# Nanobody variants against a Spiroplasma S1 motif domain-containing protein

Target sequence: MGTIVNITITKIVDFGAFCDAEIDGKIYKGLIHISEIADAYVTNVADYVTVGQQMDGYVISVDESKDQAKLSLKRVSQ

Starting nanobody (VHH): QVQLQESGGGLVQAGGSLRLSCAASGRHSSSFLMGWYRQAPGKEREFVATINLIGRTKYADSVKGRFTISRDNAKNTVYLQMNSLKPEDTAVYYCAATSPFDLYSADLRIGEVSYWGQGTQVTVSS

A model of the two together, with the target as the first chain:
Amino acid sequence: MGTIVNITITKIVDFGAFCDAEIDGKIYKGLIHISEIADAYVTNVADYVTVGQQMDGYVISVDESKDQAKLSLKRVSQ
Amino acid sequence: QVQLQESGGGLVQAGGSLRLSCAASGRHSSSFLMGWYRQAPGKEREFVATINLIGRTKYADSVKGRFTISRDNAKNTVYLQMNSLKPEDTAVYYCAATSPFDLYSADLRIGEVSYWGQGTQVTVSS
Repeated sequence: MGTIVNITITKIVDFGAFCDAEIDGKIYKGLIHISEIADAYVTNVADYVTVGQQMDGYVISVDESKDQAKLSLKRVSQ
Repeated sequence: QVQLQESGGGLVQAGGSLRLSCAASGRHSSSFLMGWYRQAPGKEREFVATINLIGRTKYADSVKGRFTISRDNAKNTVYLQMNSLKPEDTAVYYCAATSPFDLYSADLRIGEVSYWGQGTQVTVSS
């Protein structure tokens, strides 16, 4: 939680982007919510990320029971 | 920034019904999992119900069969229909919103709530 990790975008949906996130040597299924993509008002997720793209993501929270994480792009530089 | 505004609280006799509303506004307010919590005096805030982006719901055991959560995406509003009310349902009811972990889950943990409403009082007299 609160760390910056490498992520790979796997799917784009109306409310965000799913990714694979490597956290402490383990792969989590991550979601970047549309509100966490940029400080600007984001209307189209595909304008900001592409499936297969690798980038840094800020870990907001993790659900260890399901190997899931919430990630942010806008918080990486904050 | 999401703002949540509850309405519809009030005083009702046991066995009665009440419908709460939560209007969401602000950037991306339609893209959040939403639900209801409640807090009685001197008690911890407890889960009541959630509805996810595709309409899947979860309920606390204490309200199943009596309360129904629904969502009107066009109005960006979530409703809680409360039937067969009991004095133990007396509480301040809070609207809550958070980002989901996945497409299908309606799980909402209190520590994952990103936005809270100010609350609306529901009082059930015996």

The target is an S1 motif domain-containing protein from Spiroplasma, possibly a single domain of it. The site spans strand residues F18, L31, H33, D63, Q68 and K70, a short helix at I34 to E36, and loops carrying D14, F15, D39 to V42, S65 and K66. The nanobody's CDR1 lies against H33, the helix and the Y41 loop, CDR2 meets F15, and CDR3 reaches from F15 across to D63 and K70.

Numbering is sequential along each chain and follows no antibody scheme. All structures and binding outcomes here are computational estimates, and none has been measured. Each variant is made from and compared with the working design, the best-ranked sequence up to that point.

## S99W+L103I

In CDR3, S99 rests against target H33 and hydrogen-bonds through its backbone to target K70, while L103 touches target F15 and F18. The predicted effect of the pair is negative. The variant cannot be placed reliably on the target. Tryptophan may be too bulky here, but its effect cannot be separated from that of isoleucine.

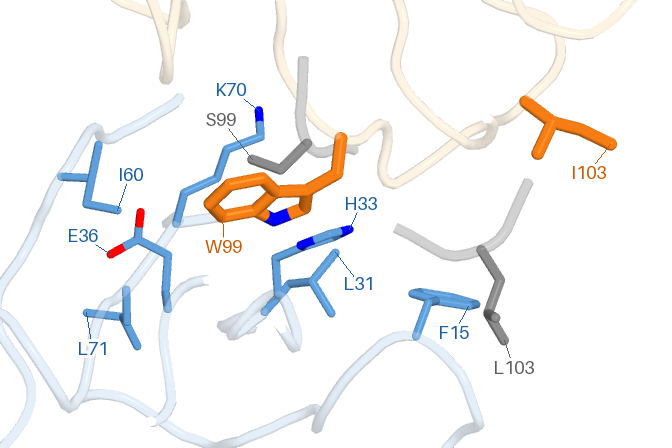
S99W+L103I near target F15, H33 and K70, with old side chains in gray, new ones in orange and target residues in blue. Throughout, dashed lines are the polar contacts of just the one model drawn; only those that persist from model to model count as bonds in the text.

## S99P

The same serine, next to target H33 and K70, becomes proline. This variant is inferior by the score and yields no dependable model of the complex. Proline restricts backbone geometry, so it may distort this stretch of CDR3.

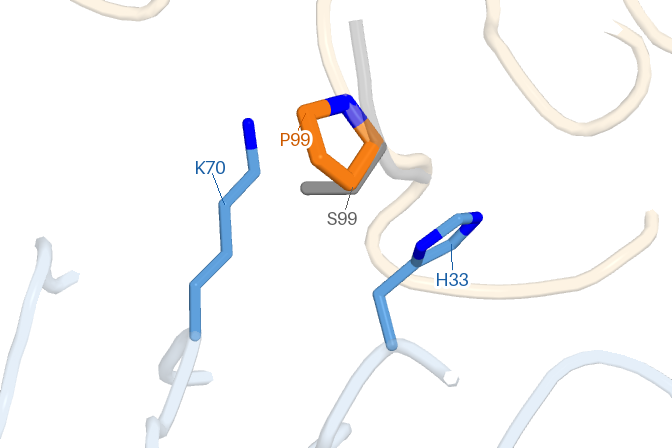
S99P beside target H33 and K70.

## R109M

CDR3 residue R109 forms a salt bridge with target D63. Methionine in its place has a negative predicted effect, and the binding geometry becomes uncertain. Methionine keeps much of arginine's length but has no charge, which suggests that pairing with the aspartate matters.

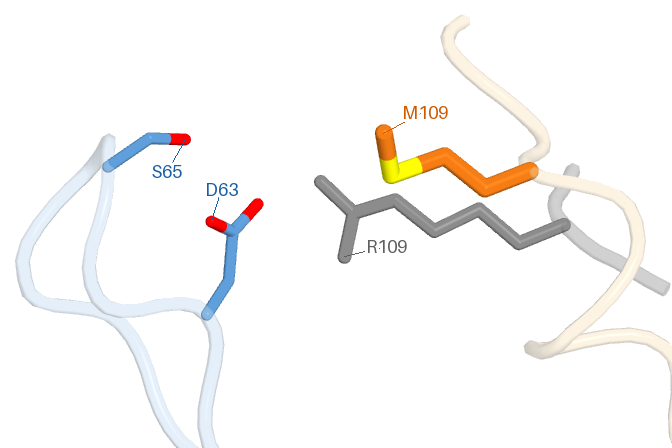
R109M beside target D63 and S65.

## I54R+S114D

Neither I54 in CDR2 nor S114 in CDR3 has a consistent contact with the target. With both made charged, the variant is far superior by the score and becomes the working design.

D114 lies against target K70 and forms a salt bridge with it, whereas R54 only grazes target D14. Neighboring contacts also shift: binder R27 reaches target A40, S99 trades its backbone bond to target K70 for packing, and F101 gains target L31 while leaving D63. The new salt bridge is a plausible cause, although neither substitution is tested alone.

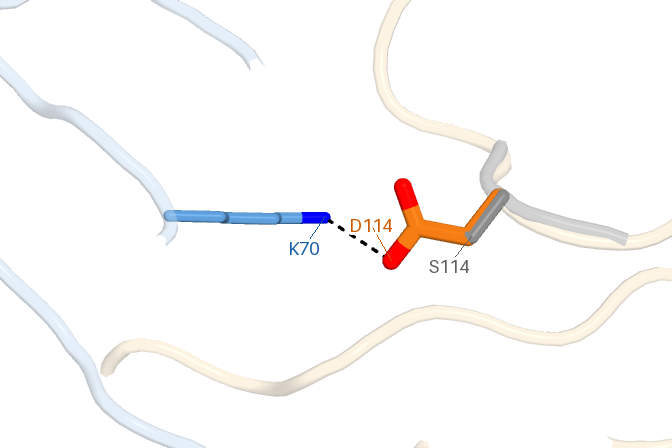
S114D beside target K70, with the earlier binder laid onto the variant's pose.

## S31I

S31 in CDR1 uses its backbone to hydrogen-bond with target H33. The predicted effect of isoleucine is strongly negative, and no trustworthy pose emerges. Isoleucine branches right next to the main chain and may disturb the conformation that this bond requires.

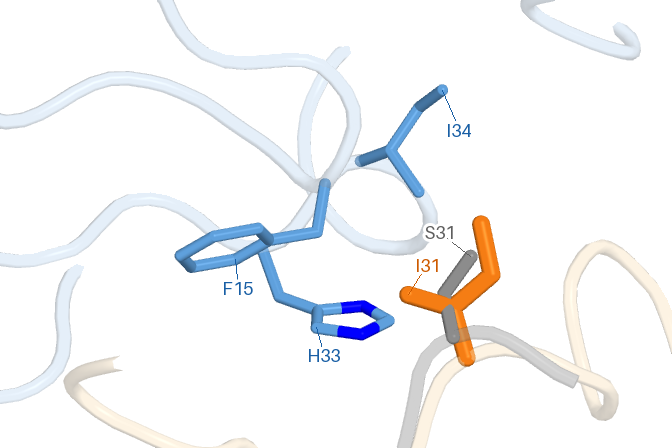
S31I among target F15, H33 and I34.

## S99A

In the working design, S99 sits against target H33 and K70. Alanine leaves the score essentially level and is not carried forward. A99 keeps the same partners, although binder R27 loses its hydrogen bond to the backbone of target D39. The serine hydroxyl appears dispensable.

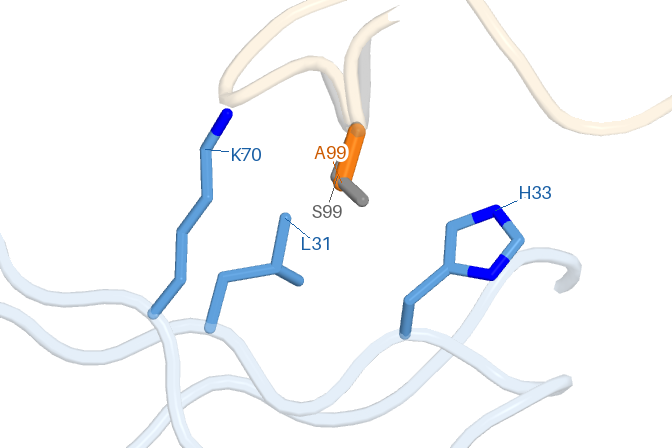
S99A with target L31, H33 and K70.

## P100Y+R109Y

In CDR3, P100 touches target F15, while R109 pairs with target D63, hydrogen-bonds to S65 and lies against the similarly charged K66. The double tyrosine variant is far inferior by the score. Its placement is too uncertain to assign contacts. Losing the charge at 109 would fit the R109M result, but replacing a compact, rigid proline may also contribute.

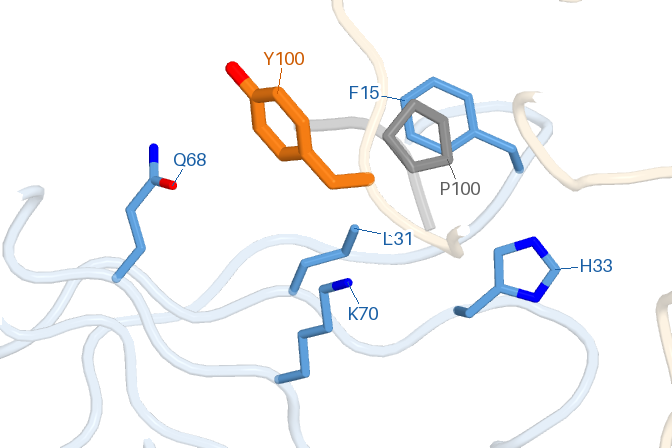
P100Y near target F15, L31 and H33, with the variant laid onto the earlier design's pose.

## F32Y+E112D

F32 in CDR1 leans on target H33. E112 in CDR3 forms a salt bridge with target K66 and a backbone hydrogen bond to K70, while lying near the acidic D63. Together the substitutions have a large negative predicted effect.

Y32 retains target H33 and adds a hydrogen bond to S35, but D112 keeps only a marginal contact with target K70. The shorter acid probably cannot reach K66, though a cost from the tyrosine cannot be excluded.

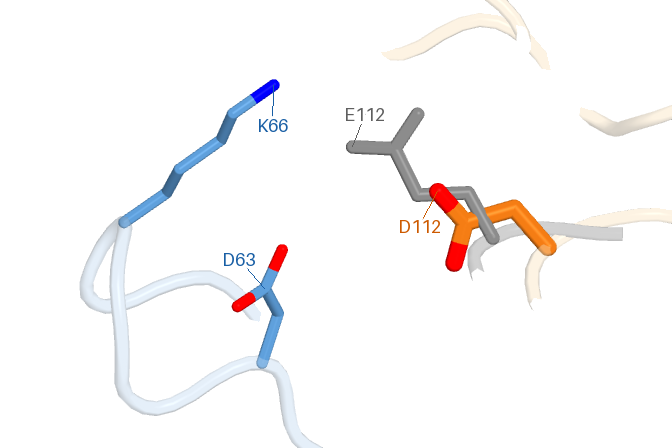
E112D beside target D63 and K66.

## H28I

CDR1 residue H28 nestles among target I34, S35, Y41 and V42 and hydrogen-bonds to the V42 backbone. Isoleucine here is inferior by the score. I28 merely brushes S35 and Y41, while binder R27 loses contacts with target D39 and A40, and binder R109 its bond to target S65. A flat, polar ring seems to fit this niche better than a branched hydrocarbon.

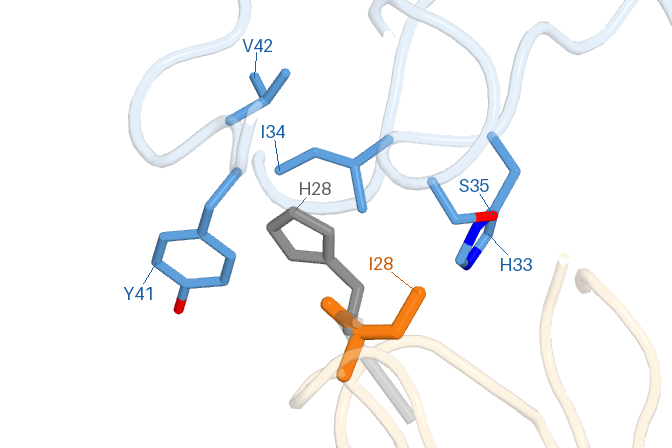
H28I among target I34, S35, Y41 and V42.

## S31F

S31, whose backbone bonds to target H33, now becomes phenylalanine. The predicted effect is about neutral, and serine stays. F31 preserves the bond and adds packing against target D14, F15 and I34, while binder R27 loses target A40. Size alone therefore seems not to explain the S31I result, and the added contacts bring no net predicted benefit.

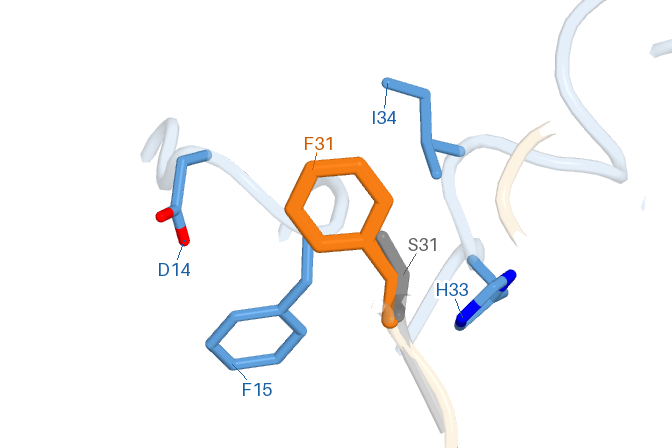
S31F with target D14, F15, H33 and I34.

## L103E

L103 in CDR3 makes a hydrophobic contact with target F15. The predicted effect of glutamate is positive, and the substitution joins the working design.

E103 gives up that contact and sits near target D14, a like charge, so its own surroundings do not explain the gain. Elsewhere, binder S31 picks up target F15 and S99 regains its backbone bond to target K70. The benefit may come indirectly, from the way the loops settle.

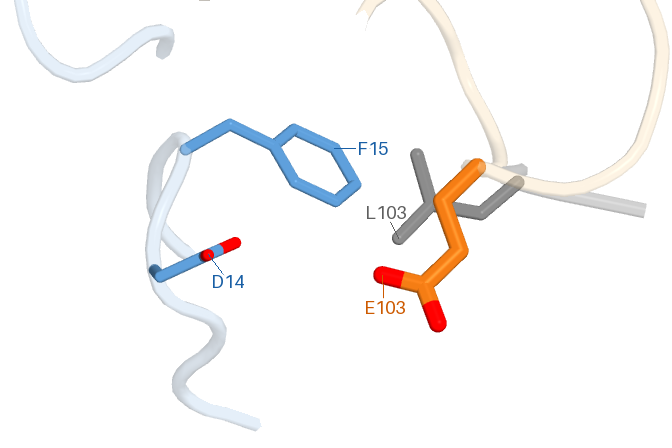
L103E beside target D14 and F15.

## S29F

S29 lies in CDR1 without any lasting contact to the target. The phenylalanine variant is superior by the score and is carried forward. F29 also finds no stable partner, while binder P100 leaves target F15 and E103 is no longer close to target D14. Relief of that repulsion could help, but the contacts offer no direct explanation.

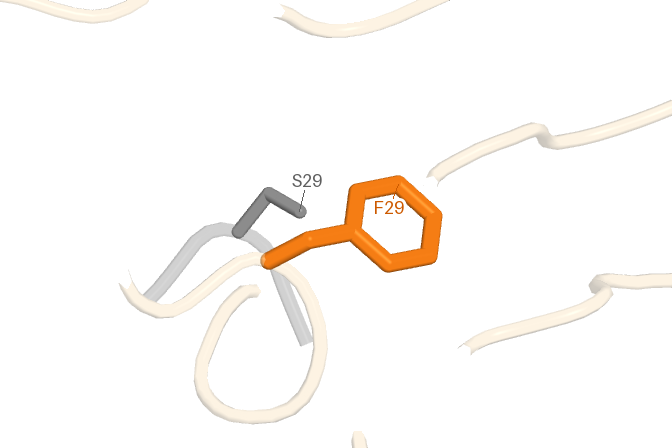
S29F, with no target residue near enough to be drawn.

## F101I

F101 in CDR3 lies across target strand residues L31, Q68 and K70. Changing it to isoleucine has a strongly negative predicted effect. I101 only skims this surface, binder D114 loses its packing against K70, and R109 loses its bond to target S65. Hydrophobicity alone appears insufficient, and the broad ring probably fills space that isoleucine cannot.

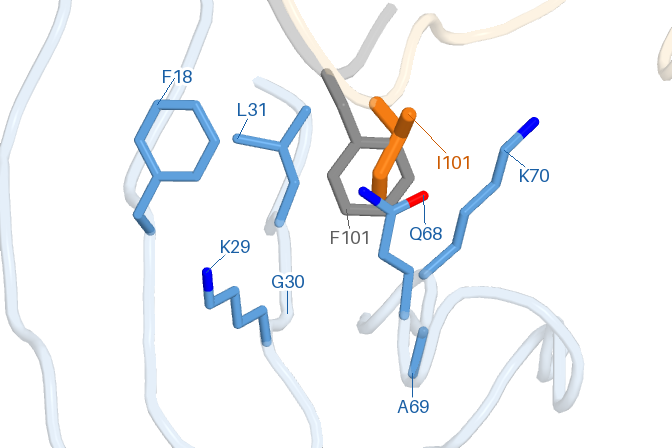
F101I with target F18, L31, Q68, A69 and K70.

## S99G

At this stage S99 touches target H33 and K70 and holds its backbone bond to K70. The glycine variant is comparable by the score and is not adopted. G99 loses the packing but keeps the bond, and binder R27 exchanges its hydrogen bonds to the target backbone for a salt bridge with D39. As with alanine, the serine side chain seems to contribute little.

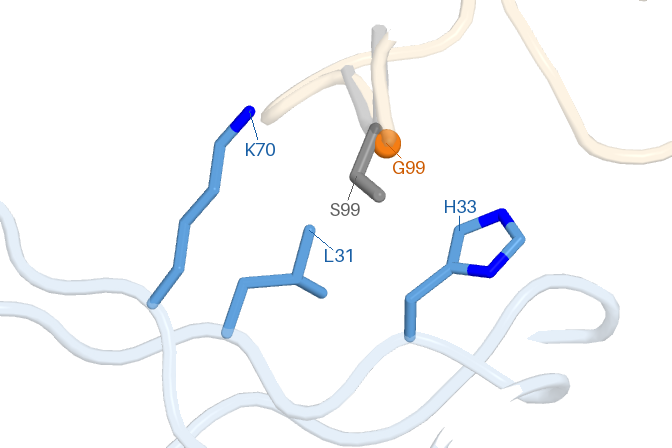
S99G near target L31, H33 and K70.

## F32Q+S99N

Binder F32 and S99 both rest on target H33, and S99 also engages target K70. With amide side chains at both positions, the variant is far inferior by the score.

Q32 makes no persistent contact, while N99 keeps H33 and the backbone bond but no longer packs against K70. In CDR1, R27 loses its bond to target A40 and H28 loses target V42. Removal of the aromatic ring is the likelier cause, although the pair does not isolate it.

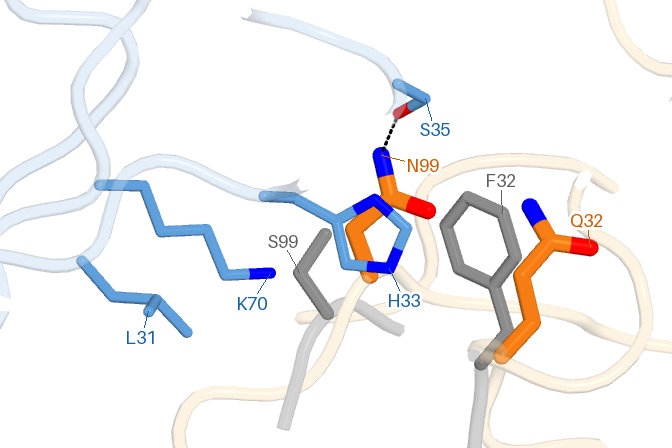
F32Q+S99N with target L31, H33, S35 and K70.

## D102F

D102 in CDR3 makes only glancing contact with target F15. The predicted effect of phenylalanine is large and negative. F102 scarcely reaches target Q68; binder F101 gains target G30, E103 gains target F15, and R109 loses its bond to target S65. These shifts do not account for so large a drop. The aspartate may support the loop's shape or suit a solvent-exposed position.

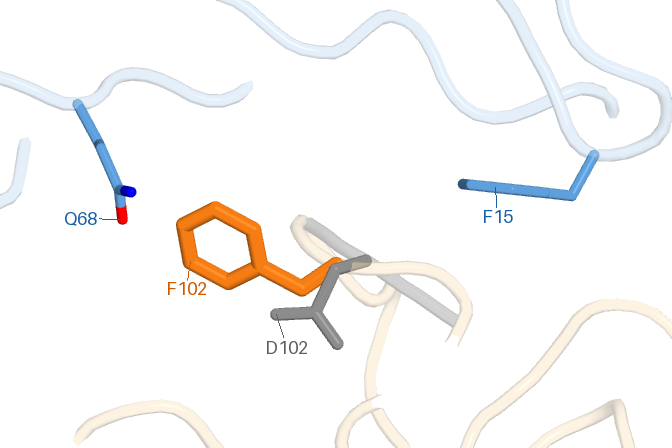
D102F near target F15 and Q68.

## H28E

H28 in the working design contacts target I34, S35, Y41 and V42. By the score, glutamate is inferior. E28 keeps all of these partners except V42, and binder R109 loses its bond to target S65. Together with H28I, this suggests that neither a nonpolar nor an acidic chain reproduces the fit of the histidine ring.

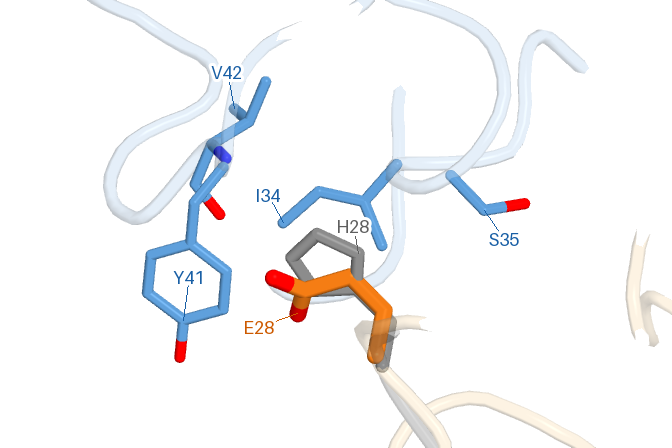
H28E among target I34, S35, Y41 and V42.

## S29F+I54R+L103E+S114D

The best design overall carries these four substitutions. It is far superior to the start by the score, and its interface is predicted with confidence.

Final sequence: QVQLQESGGGLVQAGGSLRLSCAASGRHFSSFLMGWYRQAPGKEREFVATINLRGRTKYADSVKGRFTISRDNAKNTVYLQMNSLKPEDTAVYYCAATSPFDEYSADLRIGEVDYWGQGTQVTVSS

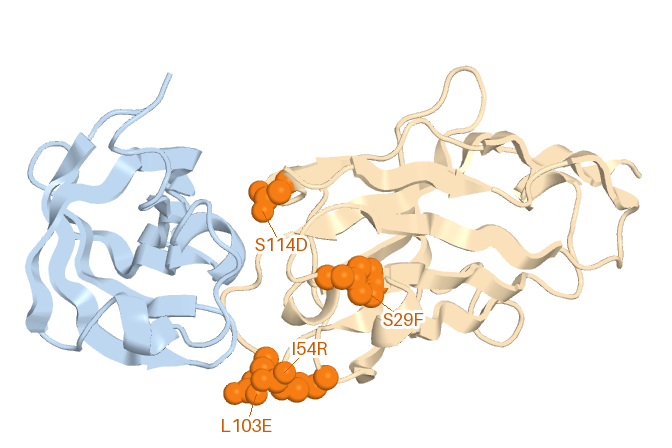
The whole final complex, with the target in pale blue, the binder in pale orange and side chains that differ from the start as orange spheres.

The predictions favor a binder that sets rings against the target's strands and short helix. Histidine suits binder position 28, against target I34, S35, Y41 and V42, and phenylalanine suits 101, over target L31, Q68 and K70. Phenylalanine at 32, on target H33, also appears preferred, although it is only replaced in paired substitutions. Binder R27, L53 and T98 contact the target's Y41 loop, F15 and K70 respectively, but are never varied.

The predictions also favor complementary charges. In the final model, binder R109 pairs with target D63, E112 with target K66, D114 with target K70 and R54 with target D14. Of these, only R109 is tested by a single substitution. Aspartate at 102, glutamate at 103 and phenylalanine at 29 are preferred despite little direct contact, for reasons that remain unclear.

Binder positions 31 and 99 offer backbone hydrogen bonds to target H33 and K70 and allow some freedom: serine or phenylalanine at 31, and serine, alanine or glycine at 99. The predictions argue against isoleucine at 28, 31 or 101, glutamate at 28, proline at 99, phenylalanine at 102 and an uncharged residue at 109. On the weaker evidence of paired substitutions, they also discourage bulky aromatics at 99 or 100 and a shorter acid at 112.